Nanobody replacements against the regulatory protein LuxR

The target is the regulatory protein LuxR from Rhizobiaceae, possibly a single domain of it: MVDLSPVELSLFDAIAKRLFWKLLELTDPEIMAELVSRVEVQMTRREMEALHYLADGMTSNDIGKVLDISSHTVDWYMNGIQEKLKAKNRHHVVALAFRLGLIS

The starting nanobody, numbered sequentially along its chain, is: QVQLVESGGGLVQAGGSLRLSCAASGITLSDYNTGWYRQAPGKERELVAGIYAGTGALYYADSVKGRFTISRDNAKNTVYLQMNSLKPEDTAVYYCAAINLDDDPTEYWGQGTQVTVSS

Predicted starting complex, target first:
């Protein structure tokens, strides 16, 4: 039984994320495609739509207008994507989305 | 027929506390992303606190972190917002929202409850 402090859990999580990205950079293309497919399967259609517009530089307000939903609902999509990708902020979301091949 | 009914608003002195409740009928709140928005006069409605469906992950706006706590009682189909250390800047109409973020998102909104924090 391992009893880790909040600091130790945060450090372990940071190491695991960095190792994951290194594996993506060095891994066989077939394994990379499988990992991307798993992330994409977890993304909803609306999340993918919002992600494409975010990558085009649109604000939550702009995205809401295109999708005919409130900018506040867009923020729920963005926060959800950020959690799924374990991103630190929206800039990081876009960077990770390109790295993973979710957008091009 | 879906209804979200807010209660618990009112007038309170700065530094005081209020607990808002939002009772839902016609939907099961745990299937929805649920949260509290507020709108001060002349300002846009902003998300204050939320609970994501499935994961149960919590969101808090920076302006309320450490002071507000969101919770949900699934047996009562009710979401709560505990507001402590209230400031005049927290004065607003507070709205409960339940949002399904699937392929065809559905948004349900309550009618709002007024919170007024006097100095």
């Amino acid at each position: 039984m391992v009893d880790l402090s909040p600091v130790e859990l945060s450090l372990f999580d940071a190491i695991a994320k960095r190792l994951f990205w290194k594996l993506l950079e060095l891994t066989d293309p077939e394994i990379m495609a499988e990992l991307v497919s798993r992330v994409e399967v977890q993304m909803t259609r609306r999340e993918m739509e919002a992600l494409h517009y975010l990558a085009d530089g649109m604000t939550s307000n702009d995205i809401g207008k295109v999708l005919d939903i409130s900018s506040h609902t867009v923020d729920w999509y963005m926060n959800g994507i950020q959690e799924k990708l374990k991103a630190k902020n929206r800039h990081h979301v876009v960077a990770l989305a390109f790295r993973l091949g979710l957008i091009s | 027929q879906v209804q979200l009914v807010e209660s618990g608003g009112g007038l309170v002195q700065a530094g005081g506390s209020l607990r808002l409740s939002c009772a839902a009928s016609g939907i099961t709140l745990s299937d929805y992303n649920t949260g509290w928005y507020r709108q001060a006069p002349g300002k846009e409605r902003e998300l204050v606190a939320g609970i994501y469906a499935g994961t149960g992950a919590l969101y808090y706006a920076d302006s309320v972190k450490g002071r507000f706590t969101i919770s949900r009682d699934n047996a009562k189909n009710t979401v709560y917002l505990q507001m402590n250390s209230l400031k005049p800047e927290d004065t607003a109409v507070y709205y409960c929202a339940a949002i399904n973020l699937d392929d065809d998102p559905t948004e349900y909104w309550g009618q709002g409850t007024q919170v007024t924090v006097s100095s």

All structures here are computed, and each effect on binding comes from scoring a modelled interface rather than from an experiment.

1. What comes of changing the binder's tyrosine 59 to lysine in CDR2 and leucine 101 to histidine in CDR3? The starting design, which is the current lead, has no reliable placement on the target, so neither old residue has known contacts. Computed binding stays about level. The candidate is equally hard to place and is set aside.

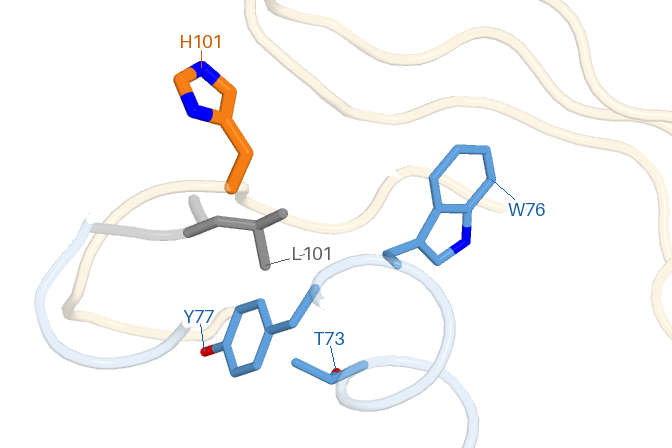
Leucine 101 to histidine is shown near Thr73, Trp76 and Tyr77, with the old side chain gray, the new one orange and target residues blue. Only one of the repeated predictions is pictured each time, with dashes for its possible hydrogen bonds; some don't hold up in repeat predictions, and the text doesn't count them.

2. What about asparagine 33 to glycine, at a CDR1 position with no established partner? The candidate scores below the current lead. Glycine removes a side chain and loosens the backbone, but without a dependable model of the complex, the cause is unclear.

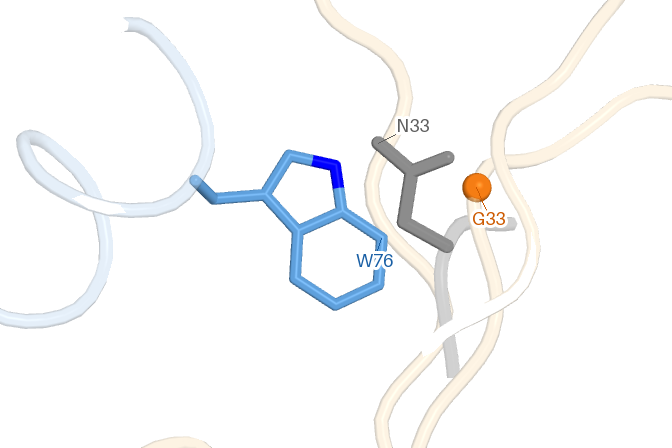
Asparagine 33 to glycine is shown with the target's Trp76.

3. How does CDR3 take isoleucine 99 to threonine with aspartate 103 to leucine, both lacking assignable contacts? Computed binding goes down. One position becomes more polar and the other loses its charge, but the docking remains too uncertain to blame either.

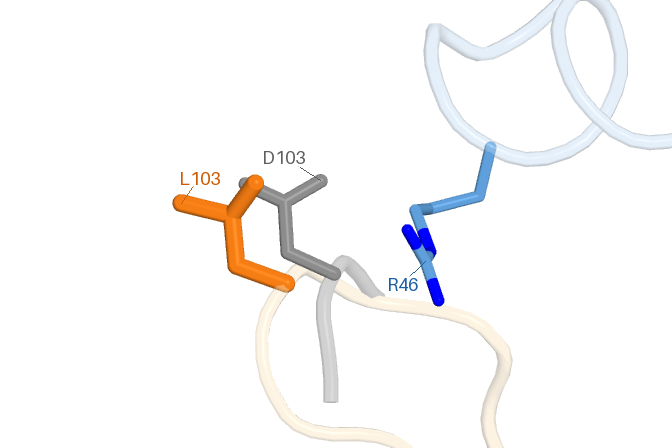
An overlay shows aspartate 103 to leucine beside the target's Arg46.

4. What happens with asparagine 33 to valine and proline 105 to tryptophan, in CDR1 and CDR3, where partners are also unknown? This is a poorer predicted binder. The added hydrophobic surface yields no settled orientation, so no contacts explain the drop.

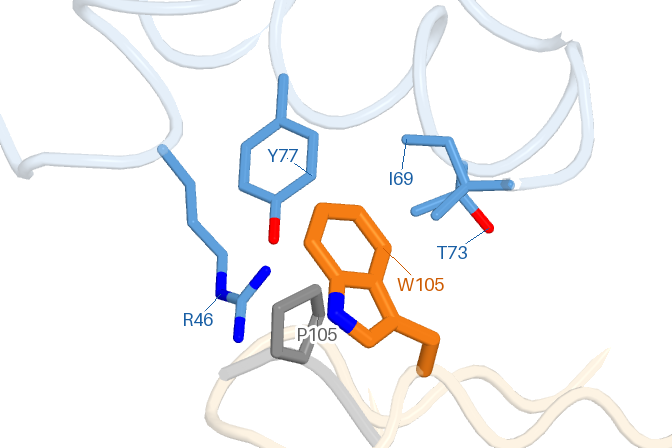
Proline 105 to tryptophan is shown among the target's Arg46, Ile69, Thr73 and Tyr77.

5. How do aspartate 103 to tryptophan and glutamate 107 to glutamine fare, given that neither CDR3 acid has a defined contact? The candidate is inferior by the score and still cannot be placed reliably. Removing two negative charges may matter, though so may the bulky ring.

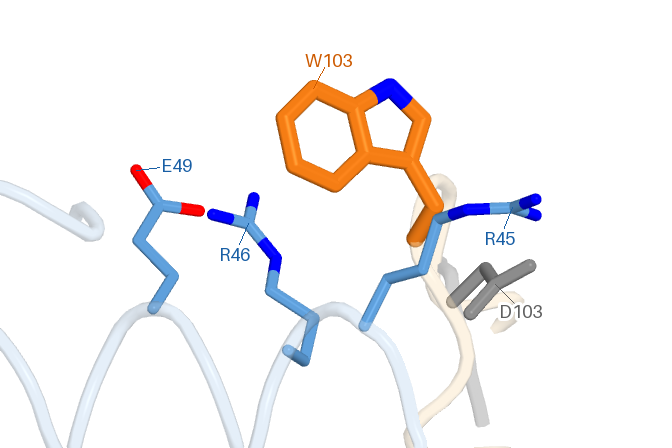
Aspartate 103 to tryptophan is shown near the target's Arg45, Arg46 and Glu49.

6. What does asparagine 33 to lysine do at this still unplaced CDR1 position? Computed binding goes down, and the docking stays unresolved. Both this long, charged side chain and tiny glycine trail asparagine as lone replacements, which suggests the original residue has some value.

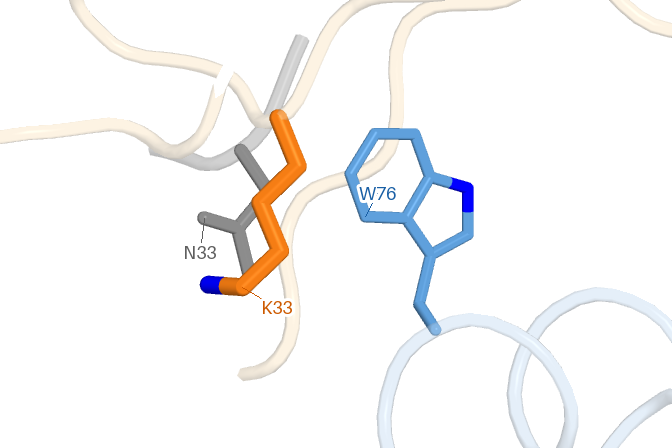
Asparagine 33 to lysine is shown with the target's Trp76.

7. What follows from tyrosine 52 to phenylalanine in CDR2 and leucine 101 to phenylalanine in CDR3, neither with known partners? The pair scores below the current lead. One removes a hydroxyl and the other adds a ring, but no trustworthy contacts distinguish their effects.

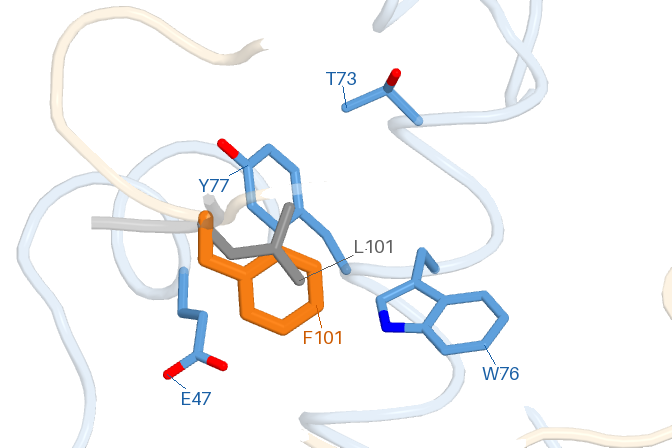
Leucine 101 to phenylalanine is shown near the target's Glu47, Thr73, Trp76 and Tyr77.

8. What about threonine 34 to methionine in CDR1 with tyrosine 59 to leucine in CDR2, again without contacts to start from? The modelled interface improves greatly, and this candidate becomes the current lead. The nanobody now docks convincingly, with Leu59 against the target's Trp76 and Asn79, and Met34 just grazing Trp76. Leucine may fit beside the tryptophan ring while methionine supports the nanobody's own fold, but their contributions cannot be separated.

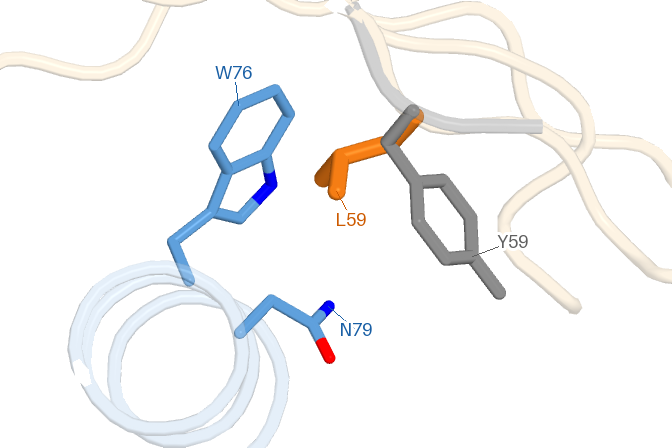
An overlay shows tyrosine 59 to leucine beside the target's Trp76 and Asn79.

9. How do isoleucine 51 to valine and aspartate 103 to glutamate compare? In CDR2, Ile51 only brushes the target's Trp76, while Asp103 makes a salt bridge with the target's Arg45 and a backbone hydrogen bond to Arg46. The candidate is superior by the score, and both replacements are carried forward. Glu103 keeps both links and also lies against Arg45, plausibly thanks to its extra carbon, though Val51, still brushing Trp76, could share the credit. The binder's Pro105 loses contact with the target's Ile69.

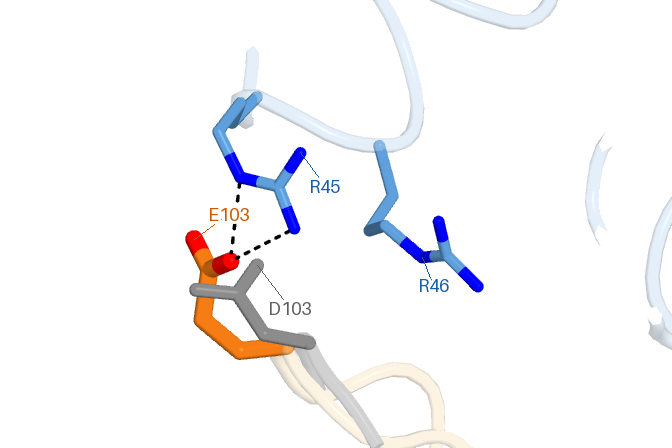
Aspartate 103 to glutamate is shown with the target's Arg45 and Arg46.

10. What is the effect of glycine 35 to phenylalanine, where CDR1 makes faint contact with the target's Trp76? Computed binding goes down sharply, and the nanobody can no longer be placed reliably. The absence of a side chain probably leaves room for Trp76, which a phenyl ring would crowd.

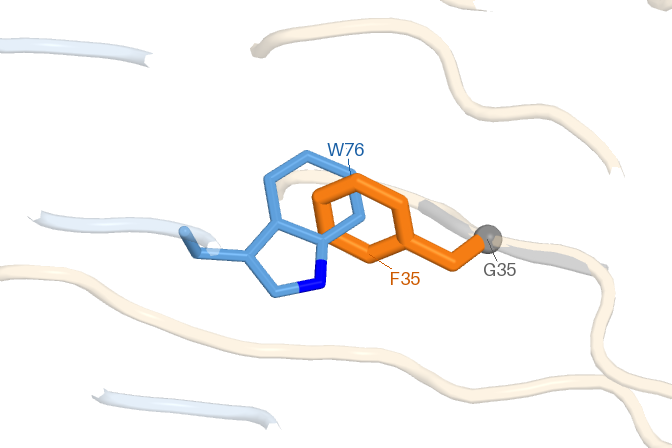
An overlay shows glycine 35 to phenylalanine beside the target's Trp76.

11. And isoleucine 99 to phenylalanine, where CDR3 rests on the target's Trp76? This is a better predicted binder and takes over as the current lead. Phe99 keeps that contact and also reaches the target's His72 and Thr73. The broad ring likely covers more of this helix face, and as the sole replacement it accounts for the gain.

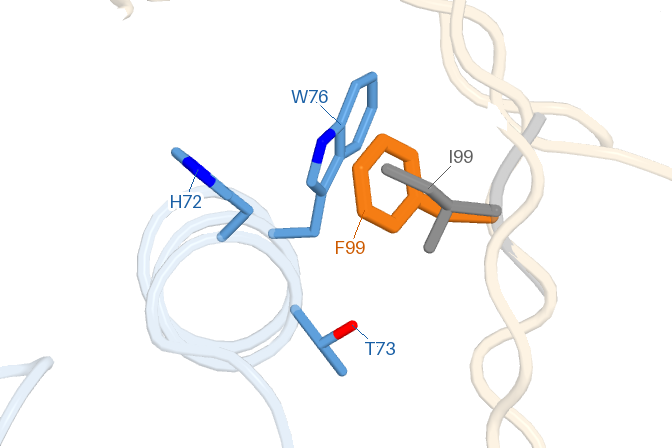
Isoleucine 99 to phenylalanine is shown with the target's His72, Thr73 and Trp76.

12. What happens with asparagine 33 to tyrosine and leucine 101 to isoleucine? Both old residues touch the target's Trp76, and Leu101 also meets Tyr77 through packing and a backbone hydrogen bond. The modelled interface deteriorates badly. The new residues keep the packing, but that bond disappears. The binder's Tyr52 also trades hydrogen bonds to the target's Trp76 and Gly80 backbone for one to Asn79. Tyrosine's bulk or isoleucine's branching near the backbone may shift the fit.

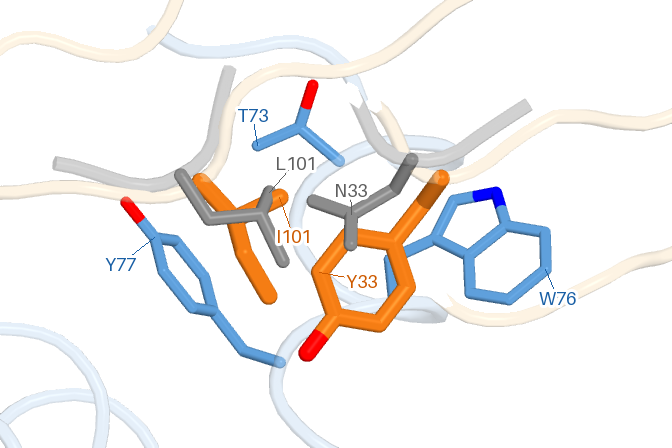
Leucine 101 to isoleucine and asparagine 33 to tyrosine are shown with the target's Thr73, Trp76 and Tyr77.

13. What comes of glycine 35 to serine and leucine 101 to methionine? Gly35 skims the target's Trp76, and Leu101 sits against Trp76 and Tyr77. The candidate scores far below the current lead and has no dependable docking. Even serine may be too large at 35, echoing phenylalanine there, although flexible methionine could also be responsible.

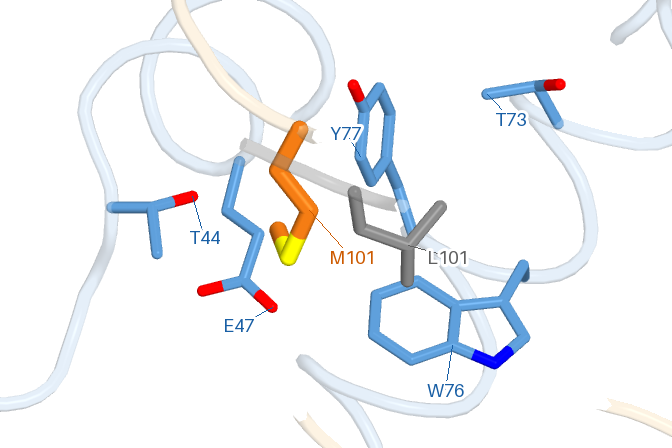
Leucine 101 to methionine is shown near the target's Thr44, Glu47, Thr73, Trp76 and Tyr77.

14. How does asparagine 33 to glycine combine with glutamate 103 to tyrosine? Asn33 leans on the target's Trp76, while Glu103 pairs with Arg45 and bonds through the backbone to Arg46. The result is a much poorer predicted binder of uncertain orientation. Giving up a packing side chain and a charge pair together probably weakens two separate parts of the interface.

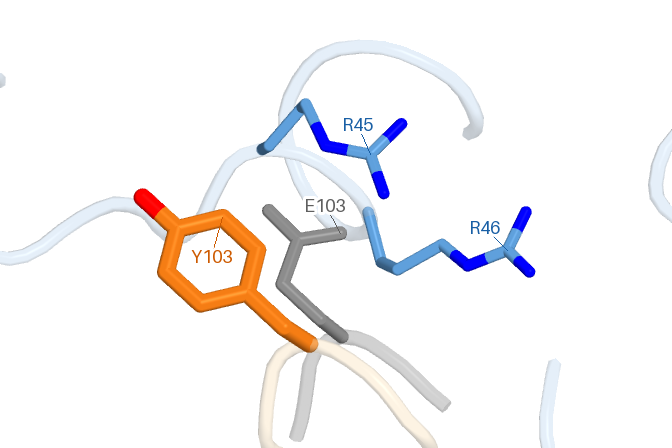
Glutamate 103 to tyrosine is shown with the target's Arg45 and Arg46.

15. What about glycine 50 to valine and leucine 101 to aspartate? Gly50, in CDR2, lightly touches the target's Trp76, and Leu101 lies on Trp76 and Tyr77. Computed binding goes down steeply, leaving no credible placement. Valine may crowd the tryptophan, and aspartate would put a charge against aromatic rings, so either could be the cause.

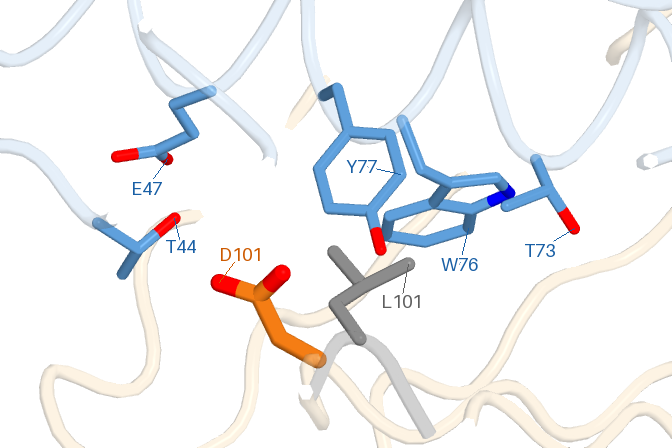
An overlay shows leucine 101 to aspartate near the target's Glu47, Thr73, Trp76 and Tyr77.

16. What do leucine 59 to tyrosine and proline 105 to aspartate bring? Leu59 contacts the target's Trp76 and Asn79, and Pro105 rests on Thr73. The candidate is inferior by the score. Tyr59 keeps only Asn79, whereas Asp105 still touches Thr73 and adds a salt bridge with Arg46, a hydrogen bond to Tyr77 and packing on Ile69 and Tyr77. The binder's Glu103, however, loses its hold on both target arginines. The new contacts apparently fail to repay these losses.

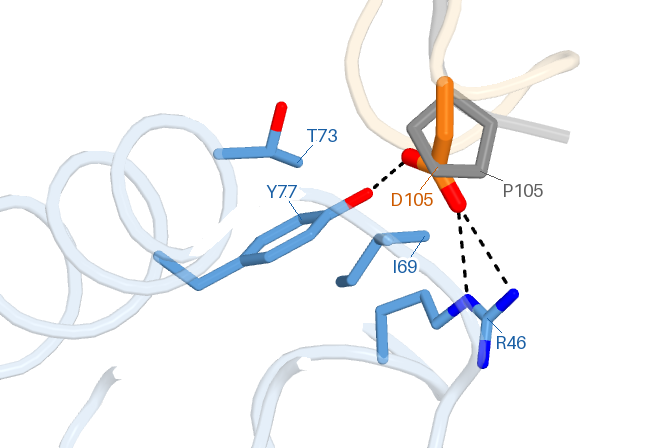
Proline 105 to aspartate is shown among the target's Arg46, Ile69, Thr73 and Tyr77.

17. How does alanine 57 to lysine fare with glutamate 103 to tyrosine? Ala57, in CDR2, has no steady partner, while Glu103 engages the target's Arg45 and Arg46. The modelled interface deteriorates. Lys57 gains a salt bridge with the target's Glu83, and Tyr103 keeps the Arg45 packing and Arg46 backbone bond but cannot pair charges. The lost salt bridge may be worth more than the new one.

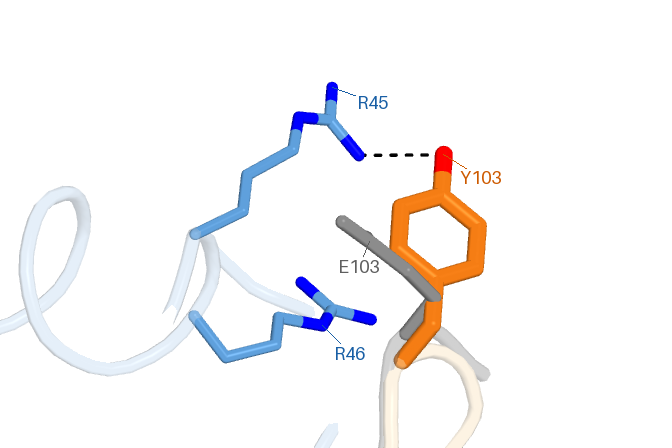
Glutamate 103 to tyrosine is drawn beside the target's Arg45 and Arg46.

18. What follows from glycine 50 to phenylalanine and proline 105 to isoleucine? Gly50 grazes the target's Trp76, and Pro105 touches Thr73. The candidate is far inferior by the score and cannot be docked with confidence. As with valine, a side chain at 50 may obstruct Trp76, though losing proline could also loosen CDR3.

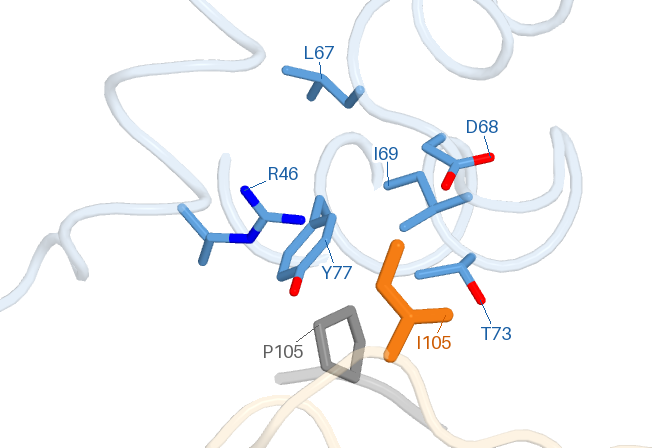
An overlay shows proline 105 to isoleucine near the target's Arg46, Ile69, Thr73 and Tyr77.

19. What happens with phenylalanine 99 to methionine and leucine 101 to threonine? Phe99 spans the target's His72, Thr73 and Trp76, while Leu101 meets Trp76 and Tyr77. Computed binding goes down markedly. Met99 misses Thr73, and the binder's Glu107 loses its hydrogen bond to that residue. Thr101 keeps its packing but, like isoleucine, lacks the backbone bond to Tyr77, hinting that branching close to the backbone fits poorly here.

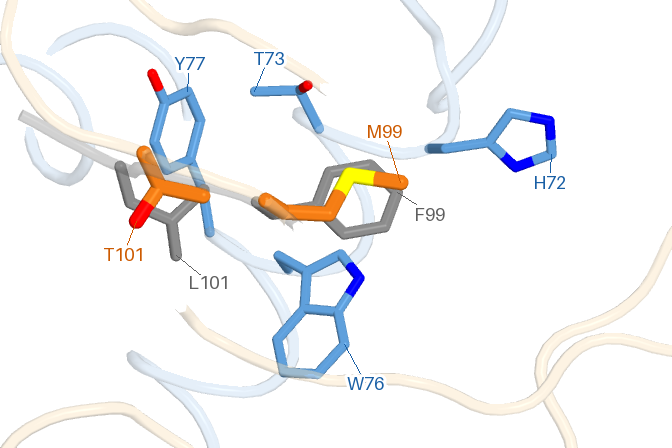
Leucine 101 to threonine and phenylalanine 99 to methionine are shown with the target's His72, Thr73, Trp76 and Tyr77.

The best design is candidate 11, which carries Met34, Val51, Leu59, Phe99 and Glu103 and scores far above the start: QVQLVESGGGLVQAGGSLRLSCAASGITLSDYNMGWYRQAPGKERELVAGVYAGTGALLYADSVKGRFTISRDNAKNTVYLQMNSLKPEDTAVYYCAAFNLDEDPTEYWGQGTQVTVSS

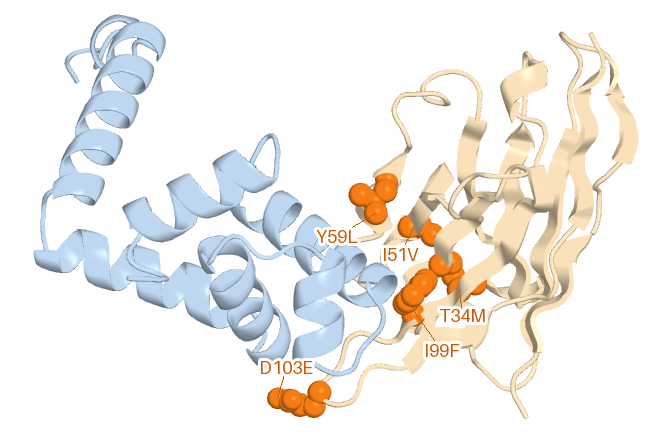
The whole final complex shows the target in pale blue and the binder in pale orange, with side chains that differ from the start as orange spheres.

What does this target want from a binder? The predictions favor enclosing its helical Trp76 with the binder's Asn33, Tyr52, Leu59, Phe99 and Leu101, plus a hydrogen bond from framework Tyr37. Position 99 does best with an aromatic ring that also reaches the target's His72 and Thr73. Leucine appears to suit 59 and 101, with the backbone at 101 and 102 bonding to the target's Tyr77, and Tyr52 bonding to the backbone of Trp76 and Gly80.

Around this core, the models favor glutamate at 103 facing the target's Arg45, proline at 105 against Thr73, Glu107 bonding to Ser70 and Thr73, and framework Trp109 on His72. They argue against side chains at the binder's glycines 35 and 50, replacing Asn33, branching near the backbone at 101, and new salt bridges gained at the expense of the one with Arg45. Many of these cautions rest on paired replacements and are therefore tentative.